# Mutations in a nanobody directed at a bacterial cupin

The target was a bacterial cupin: MIIRHSEEMKTILMEKMRGGTGTVTVRHLLNPDEMLGKGRLFAENILPPGASIGLHPHHGDIEAYYFVEGNGVYYNNDERFEVRPGDLTLVDDNDSHSIENTGDGVLRFIALILFTGENK

The starting nanobody, numbered sequentially along its chain, was: QVQLQESGGGLVQAGGSLRLSCAASRSIDIFFSLNWYRQPPGMQRELVATIIDGDYTEYADSVKGRFTISRDRARNTVYLQMNSLKPEDTGVYYCNADSGVSVKTGEKNYWGQGTQVTVSS

Structure prediction before any mutation:
């Protein structure tokens, strides 16, 4: 059984994450070793206005974003999507994605990375 | 348990290069960060380089531009490329894997046994 209060969560400030702009706050909800070898990220990402996570590929894993607050622009490869609270995106293995905060407030979403077909 | 094994240390002249390797007994994707520390003679252990998910890297000021941390996920190995070595870089170099605090297993910091690097003037 795990209970983790928000102030206990490991939090990292990543400048120009994946070649993006600004500083992204990544708050780990589960630590990677708590994911039973099935994934490597379960985190809350917070982007101030104008910040982005740059376009990057996934190899051997997939990534879902669930948007909680704010508005943004998401790319899957070269295809552009507007995202808003309640939306879900999933980048497939061997595809690339990016996210930019285009709103006036913070963009907040939950990120989940799961491994494809590999057991630990 | 995770086991970390460093290699690649040795004696090198100032201005030379060494590449350290750290082989992990399990996937390096289970760690929050992978780090290199060093302990110079008679001094405290200090952080040299860190690599975090997505290949985000940070370096101590004393090694910026000379050292490069990298990883090979397929081989579960972390590297430290050390160029333009100085006598001040002499010390025992330790590989470290940080998986954060877990309520099930407690603090999860894993250390290798270290590899000696000696830089002669």
């Amino acid at each position: 059984m795990i209970i983790r209060h928000s102030e206990e969560m490991k939090t990292i400030l990543m400048e120009k994450m994946r070649g993006g702009t600004g500083t992204v706050t990544v708050r780990h909800l589960l630590n990677p070793d708590e994911m039973l070898g099935k994934g490597r990220l379960f985190a809350e990402n917070i982007l101030p206005p104008g910040a982005s996570i740059g376009l990057h590929p996934h190899h051997g894993d997939i990534e879902a974003y669930y948007f909680v607050e704010g508005n943004g622009v998401y790319y899957n490869n070269d295809e552009r999507f507007e995202v808003r609270p309640g939306d879900l995106t999933l980048v497939d293995d061997n595809d690339s994605h990016s996210i930019e905060n285009t709103g006036d407030g913070v963009l907040r979403f939950i990120a989940l990375i799961l491994f494809t077909g590999e057991n630990k | 348990q995770v086991q970390l094994q460093e290699s690649g240390g040795g004696l090198v002249q100032a201005g030379g290069s060494l590449r350290l390797s750290c082989a992990a007994s399990r996937s390096i994707d289970i760690f929050f960060s992978l780090n290199w520390y060093r302990q110079p003679p008679g001094m405290q252990r200090e952080l040299v380089a860190t690599i975090i998910d997505g290949d985000y890297t940070e370096y101590a000021d004393s090694v910026k531009g000379r050292f490069t941390i990298s990883r090979d996920r397929a081989r579960n190995t972390v590297y430290l490329q050390m160029n333009s070595l100085k006598p001040e870089d002499t010390g025992v170099y330790y590989c470290n894997a940080d998986s954060g605090v877990s309520v099930k297993t407690g603090e999860k910091n894993y250390w290798g046994q270290g590899t000696q690097v000696t830089v002669s003037s």

All structures and outcomes below were computed predictions, and none was measured in a laboratory.

## Trial 1: I30R and V101S

Binder Ile30 in CDR1 rested against target Asp33, their backbones hydrogen-bonded, while Val101 in CDR3 grazed target Asn31. The variant was predicted to bind more tightly and became the parent sequence, the basis for further mutations. Arg30 kept the backbone bond, added a salt bridge to target Asp33, contacted Leu36 and Gly37, and hydrogen-bonded to the Lys120 backbone. Binder Ser101 remained peripheral, although the two contributions were not separated.

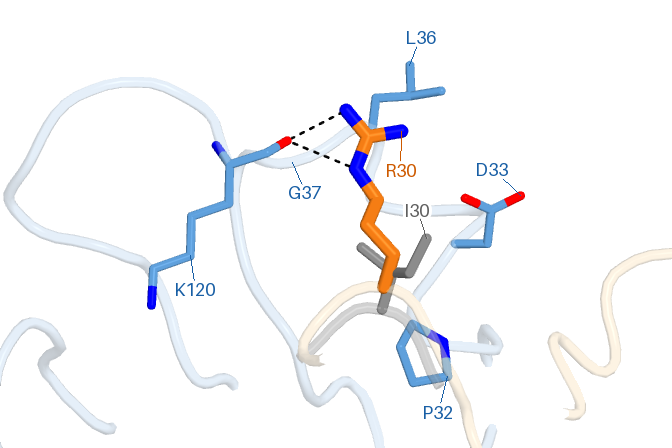
I30R with target Asp33, Leu36, Gly37 and Lys120, showing the old side chain in gray, the new in orange and the target in blue. The close-ups each come from a single predicted structure, whose polar contacts are dashed; the description keeps to bonds found in a majority of the models.

## Trial 2: G100L and V103E

In CDR3, Gly100 lightly touched target Lys10 and Asn31, and Val103 brushed the target's N-terminal segment. Computed binding went down sharply, and the variant could not be placed reliably. Leucine may have crowded the interface or restricted a loop that needed glycine's flexibility.

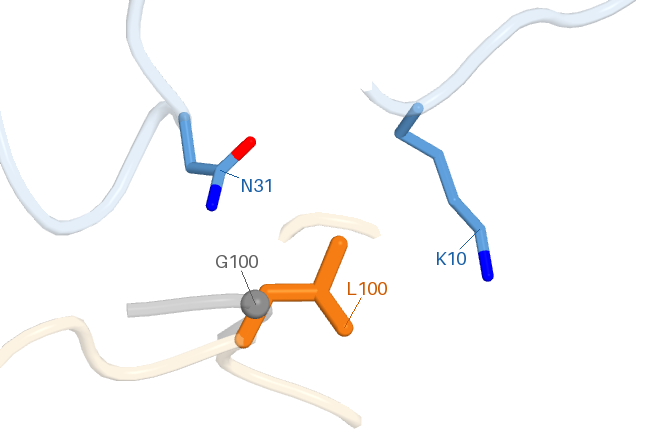
G100L beside target Lys10 and Asn31.

## Trial 3: D29N and Y56V

Binder Asp29 lay against target Arg40 and Phe115 and formed a salt bridge with Lys120, while Tyr56 in CDR2 covered target Met14. The calculation strongly disfavored the pair and gave no dependable complex. Losing the charge, the aromatic surface or both could have been responsible.

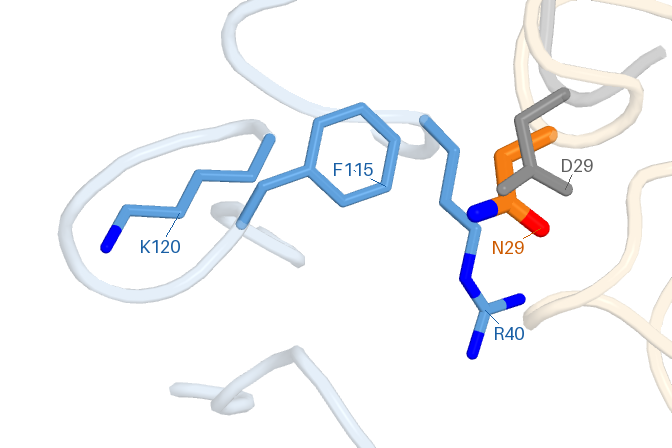
D29N with target Arg40, Phe115 and Lys120.

## Trial 4: D53Y and Y56N

These CDR2 mutations replaced Asp53, paired with target Arg40, and Tyr56, resting on target Met14. The variant scored far below the parent sequence. Its placement was uncertain, but tyrosine could not supply aspartate's charge, and asparagine probably offered methionine too little nonpolar surface.

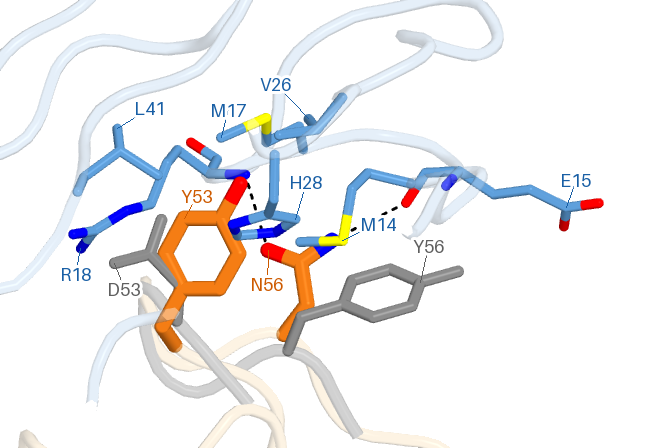
D53Y and Y56N among target Met14, Glu15, Met17, His28 and Leu41.

## Trial 5: R26G and D98N

Binder Arg26 and Asp98 formed salt bridges with target Asp33 and Lys10, respectively. Predicted binding was much weaker, with no trustworthy arrangement of the chains, plausibly because two complementary charges were removed at once.

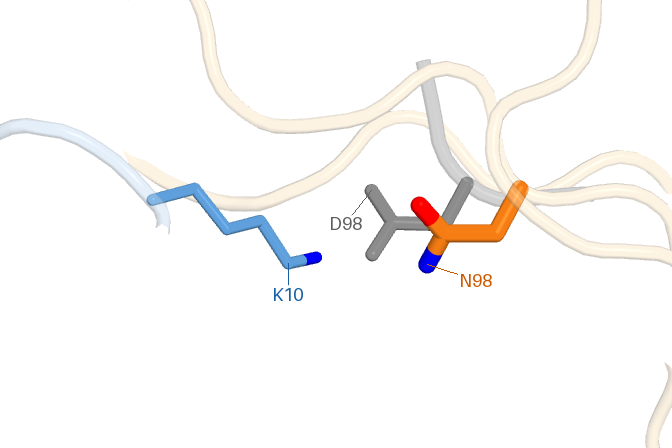
D98N beside target Lys10.

## Trial 6: R26S, F32L, D53Y and G100T

Binder Arg26 and Asp53 paired with target Asp33 and Arg40. Binder Phe32 sat among target Lys10, Ile12, His28 and Pro32, and binder Gly100 skimmed target Lys10 and Asn31. The combination was heavily disfavored by the calculation. No reliable structure emerged, though the loss of two salt bridges was again a possible cause.

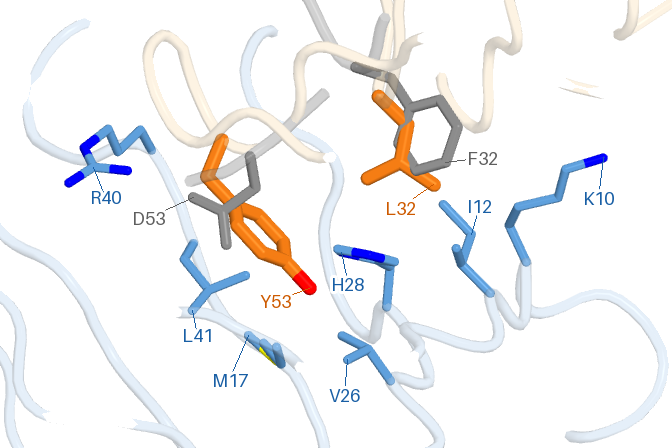
F32L and D53Y with target Lys10, Ile12, His28 and Arg40.

## Trial 7: I52Y, G54L, S99L and K108Y

In CDR2, Ile52 contacted target Ile12 and Met14, and Gly54 grazed target Arg18. In CDR3, Ser99 brushed target Asn31 and Asp33, while Lys108 had no lasting partner. Computed binding went up, and all four mutations entered the parent sequence.

Leu54 settled against target Met14, Met17, Val26 and Leu41, suggesting a gain from burying hydrophobic surface. Binder Tyr52 met target Ile12, binder Leu99 met target Asp33, and binder Tyr108 remained unengaged. Binder Asp53 exchanged its salt bridge for hydrogen bonds with target His28 and Arg40, and binder Arg73 and Asp98 lost their salt bridges.

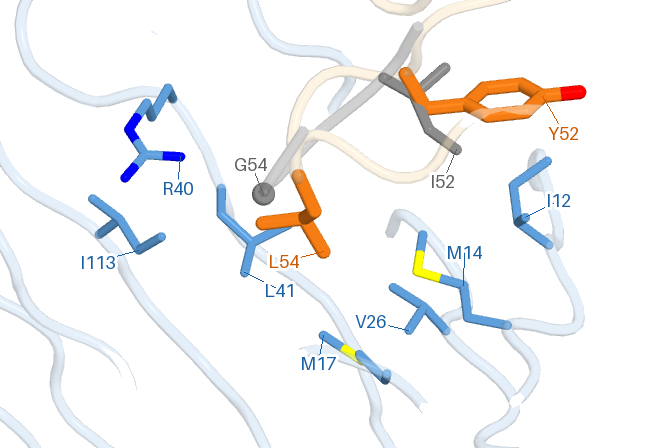
G54L and I52Y with target Ile12, Met14, Met17, Val26 and Leu41.

## Trial 8: Y52T and D98S

Binder Tyr52 leaned on target Ile12, whereas binder Asp98 no longer had a consistent contact. The variant was predicted to bind far more weakly and had no well-defined position. Threonine may have been too short to cover the target isoleucine.

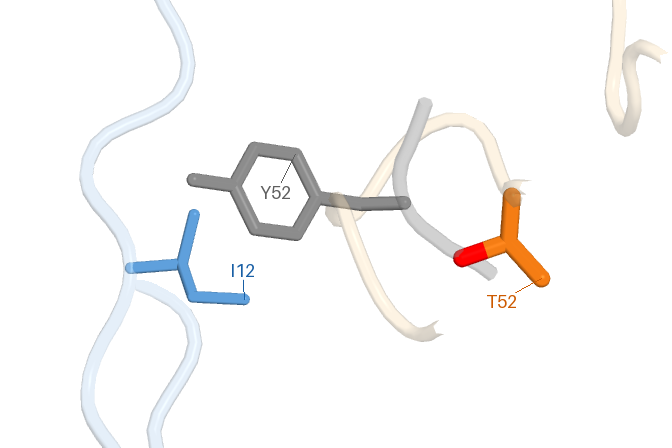
Y52T beside target Ile12.

## Trial 9: F31N and L99Y

Binder Phe31 just reached target Pro32, and binder Leu99 lay against target Asp33. Predicted binding was much weaker. Without a credible complex, the contacts offered no explanation.

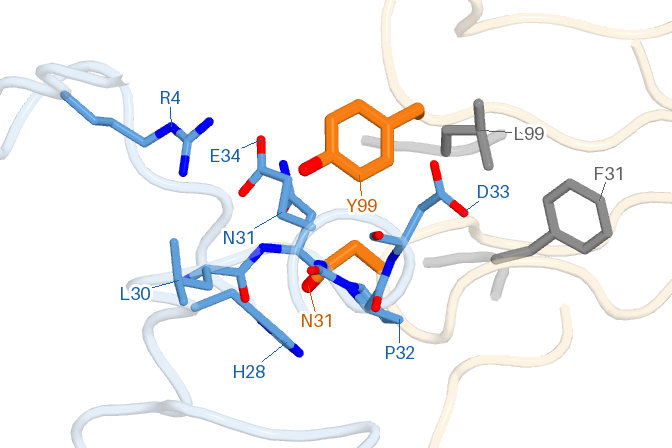
L99Y and F31N overlaid on the parent sequence's pose, near target Asn31, Pro32, Asp33 and Glu34.

## Trial 10: D53N and Y56R

Binder Asp53 hydrogen-bonded with target His28 and Arg40 and touched Pro32. Binder Tyr56 covered target Met14 and Glu15, bonding to the latter's backbone. The variant scored far below the parent sequence and could not be positioned with confidence. A more positive CDR2 may have been unsuitable near target Arg18 and Arg40.

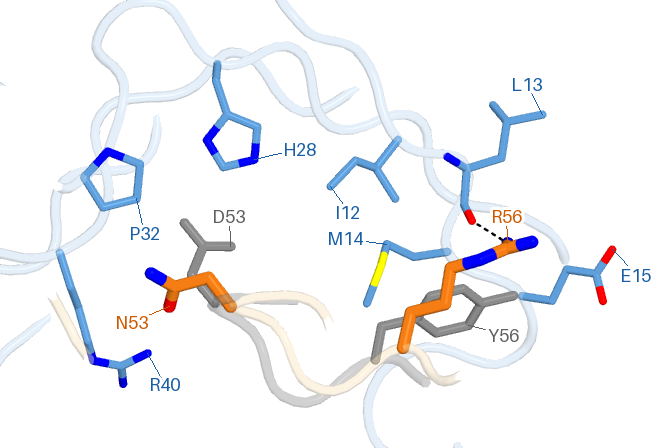
Y56R and D53N with target Met14, Glu15, His28, Pro32 and Arg40.

## Trial 11: R30Y and Y52N

Binder Arg30 engaged target Asp33, Leu36 and Lys120, while binder Tyr52 contacted target Ile12. Computed binding went down steeply. Tyr30 preserved the backbone bond to target Asp33 but lost the salt bridge and the Lys120 bond, and binder Asn52 scarcely reached the target. Binder Tyr56 also released target Glu15, suggesting that both loops had loosened.

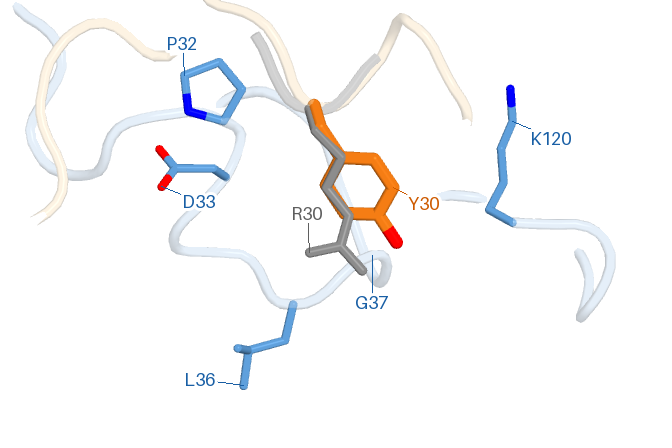
R30Y with target Asp33, Leu36, Gly37 and Lys120.

## Trial 12: L54F and L99R

Binder Leu54 occupied the patch of target Met14, Met17, Val26 and Leu41, and binder Leu99 touched target Asp33. The calculation strongly disfavored the variant. Phe54 nevertheless gained target Arg18 and Ile113 while losing Val26, and binder Arg99 formed a salt bridge with target Asp33. Binder Asp53 traded its hydrogen bonds for a salt bridge to target Arg40. The ring may have fitted poorly, or burying arginine may have cost more than its pairing returned.

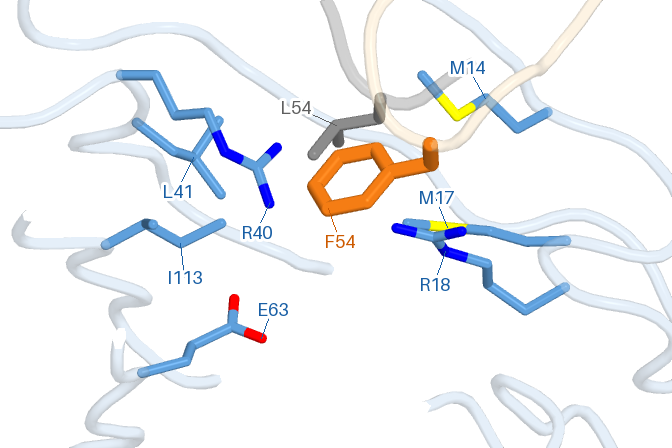
L54F among target Met14, Met17, Arg18, Leu41 and Ile113.

## Trial 13: R30G, Y52V, Y56I and V103Y

Binder Arg30 held target Asp33, Leu36 and Lys120, the two tyrosines covered target Ile12, Met14 and Glu15, and binder Val103 had no regular partner. Predicted binding was far weaker, and the geometry was unresolved. Shrinking three interface side chains probably removed too much packing and polar bonding.

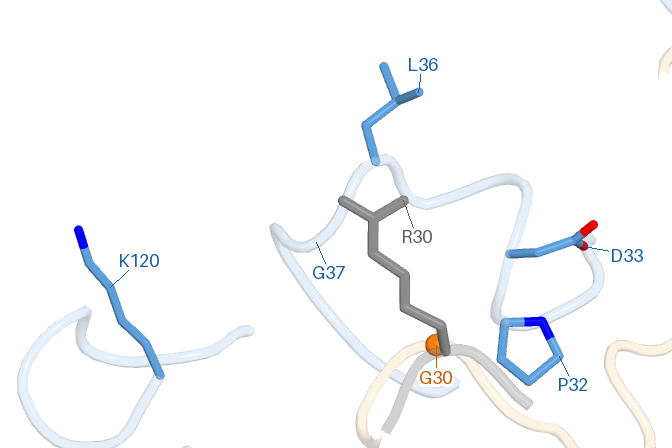
R30G near target Asp33, Leu36 and Lys120.

## Trial 14: F32L and Y56H

Binder Phe32 contacted target Lys10, Ile12 and His28, and binder Tyr56 engaged target Met14 and Glu15. The variant scored about level with the parent sequence, which was retained. Leu32 exchanged target Ile12 for Pro32, binder His56 kept only target Met14, and binder Asp53 lost target His28 and Pro32. A nonpolar side chain and a smaller ring apparently preserved enough packing.

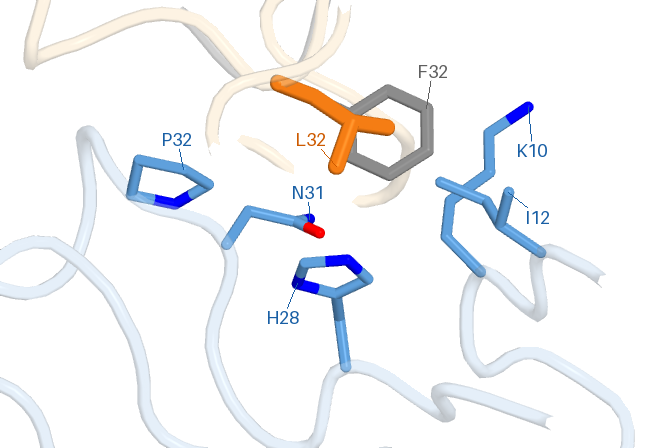
F32L with target Lys10, Ile12, His28 and Pro32.

## Trial 15: D55S and E58K

In CDR2, Asp55 formed a salt bridge with target Arg18, while Glu58 made no persistent contact. The variant was predicted to bind more tightly and became the parent sequence. Ser55 lay against target Arg18 without the charge pair. Binder Arg30 gained packing against target Lys120, binder Arg73 bonded to the target His59 backbone, and binder Asp53 swapped its hydrogen bonds for a salt bridge to target Arg40. That swap had also occurred in trial 12, so it did not readily explain the gain.

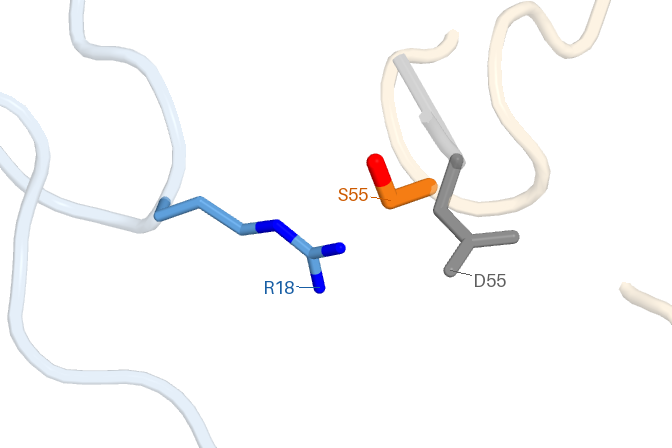
D55S beside target Arg18.

## Trial 16: D53Y and G100D

Binder Asp53 paired with target Arg40, and binder Gly100 now made a backbone hydrogen bond with target Asn31. Computed binding went down greatly, leaving no convincing complex. As with earlier substitutions here, lost charge or reduced loop flexibility was a plausible cause.

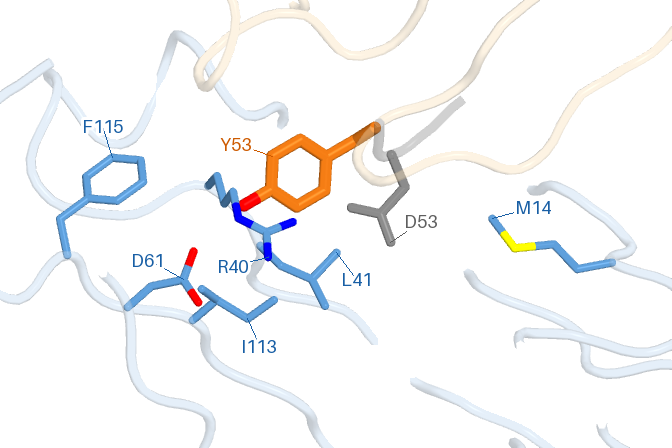
D53Y overlaid on the parent sequence's pose, near target Arg40, Leu41, Asp61 and Phe115.

## Trial 17: D29N, F32L, L99F and G100I

In CDR1, Asp29 engaged target Arg40, Phe115 and Lys120, and Phe32 met target Lys10, Ile12 and His28. In CDR3, Leu99 and Gly100 contacted target Asp33 and Asn31. The variant scored far below the parent sequence, with no reliable placement. Because F32L had been tolerated in trial 14, the other mutations seemed likelier causes.

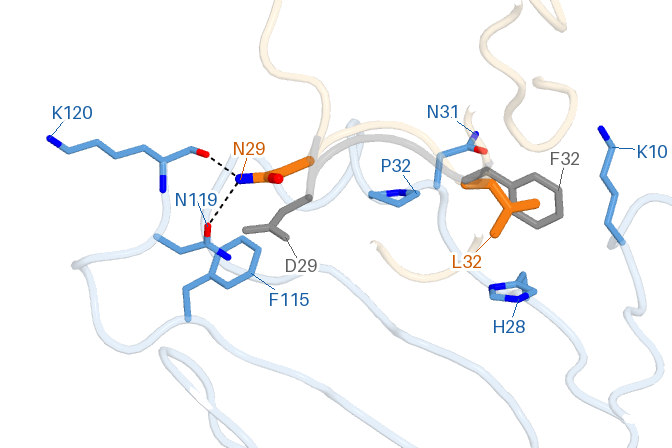
D29N and F32L with target Lys10, His28, Phe115 and Lys120.

## Trial 18: Y56W and L99K

Binder Tyr56 lay over target Met14 and Glu15, and binder Leu99 adjoined target Asp33. The variant was predicted to bind more weakly. Trp56 retained target Met14 and the Glu15 backbone bond, and binder Lys99 gained a salt bridge to target Asp33. However, binder Arg30 lost a hydrogen bond to that aspartate's backbone and its contact with target Leu36, suggesting competition between the two positive side chains.

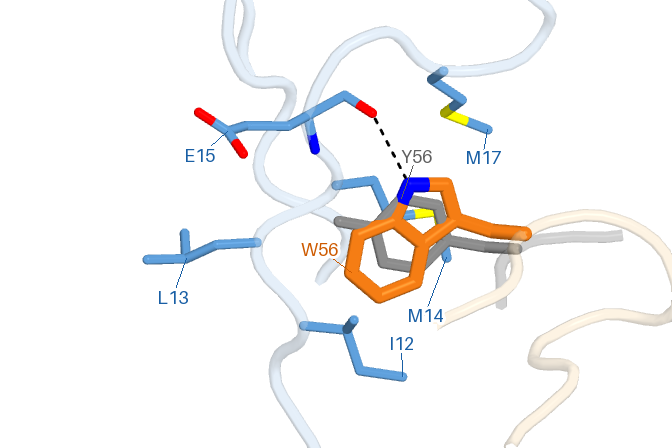
Y56W with target Ile12, Met14, Glu15 and Met17.

## The resulting design

The best design came from trial 15 and carried I30R, I52Y, G54L, D55S, E58K, S99L, V101S and K108Y. It had a confidently modelled interface and was predicted to bind far more tightly than the starting nanobody.

Its sequence was: QVQLQESGGGLVQAGGSLRLSCAASRSIDRFFSLNWYRQPPGMQRELVATIYDLSYTKYADSVKGRFTISRDRARNTVYLQMNSLKPEDTGVYYCNADLGSSVKTGEYNYWGQGTQVTVSS

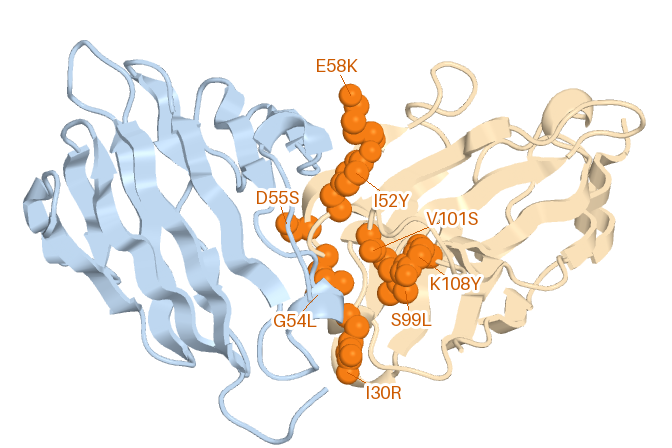
The final complex, with the target in pale blue, the binder in pale orange and the mutated side chains as orange spheres.

## What the predictions favored

Mutations were always combined, so preferences at single positions remained inferences. The predictions favored complementary charges: binder Arg26 and Arg30 at target Asp33, binder Asp29 at target Lys120, and binder Asp53 at target Arg40. Around target Ile12 and Met14, they favored binder Tyr52 and Tyr56, together with Leu54, although its packing was not among the final model's main contacts. Binder position 32 accepted phenylalanine or leucine, and position 56 tolerated histidine. In CDR3, Leu99 and Gly100 were preferred beside target Asp33 and Asn31.

The calculation disfavored variants that removed those binder charges, shortened Tyr52, put nonaromatic residues at position 56 or enlarged Gly100. It also disfavored those with aromatic or positive residues at position 99, even when they added a salt bridge.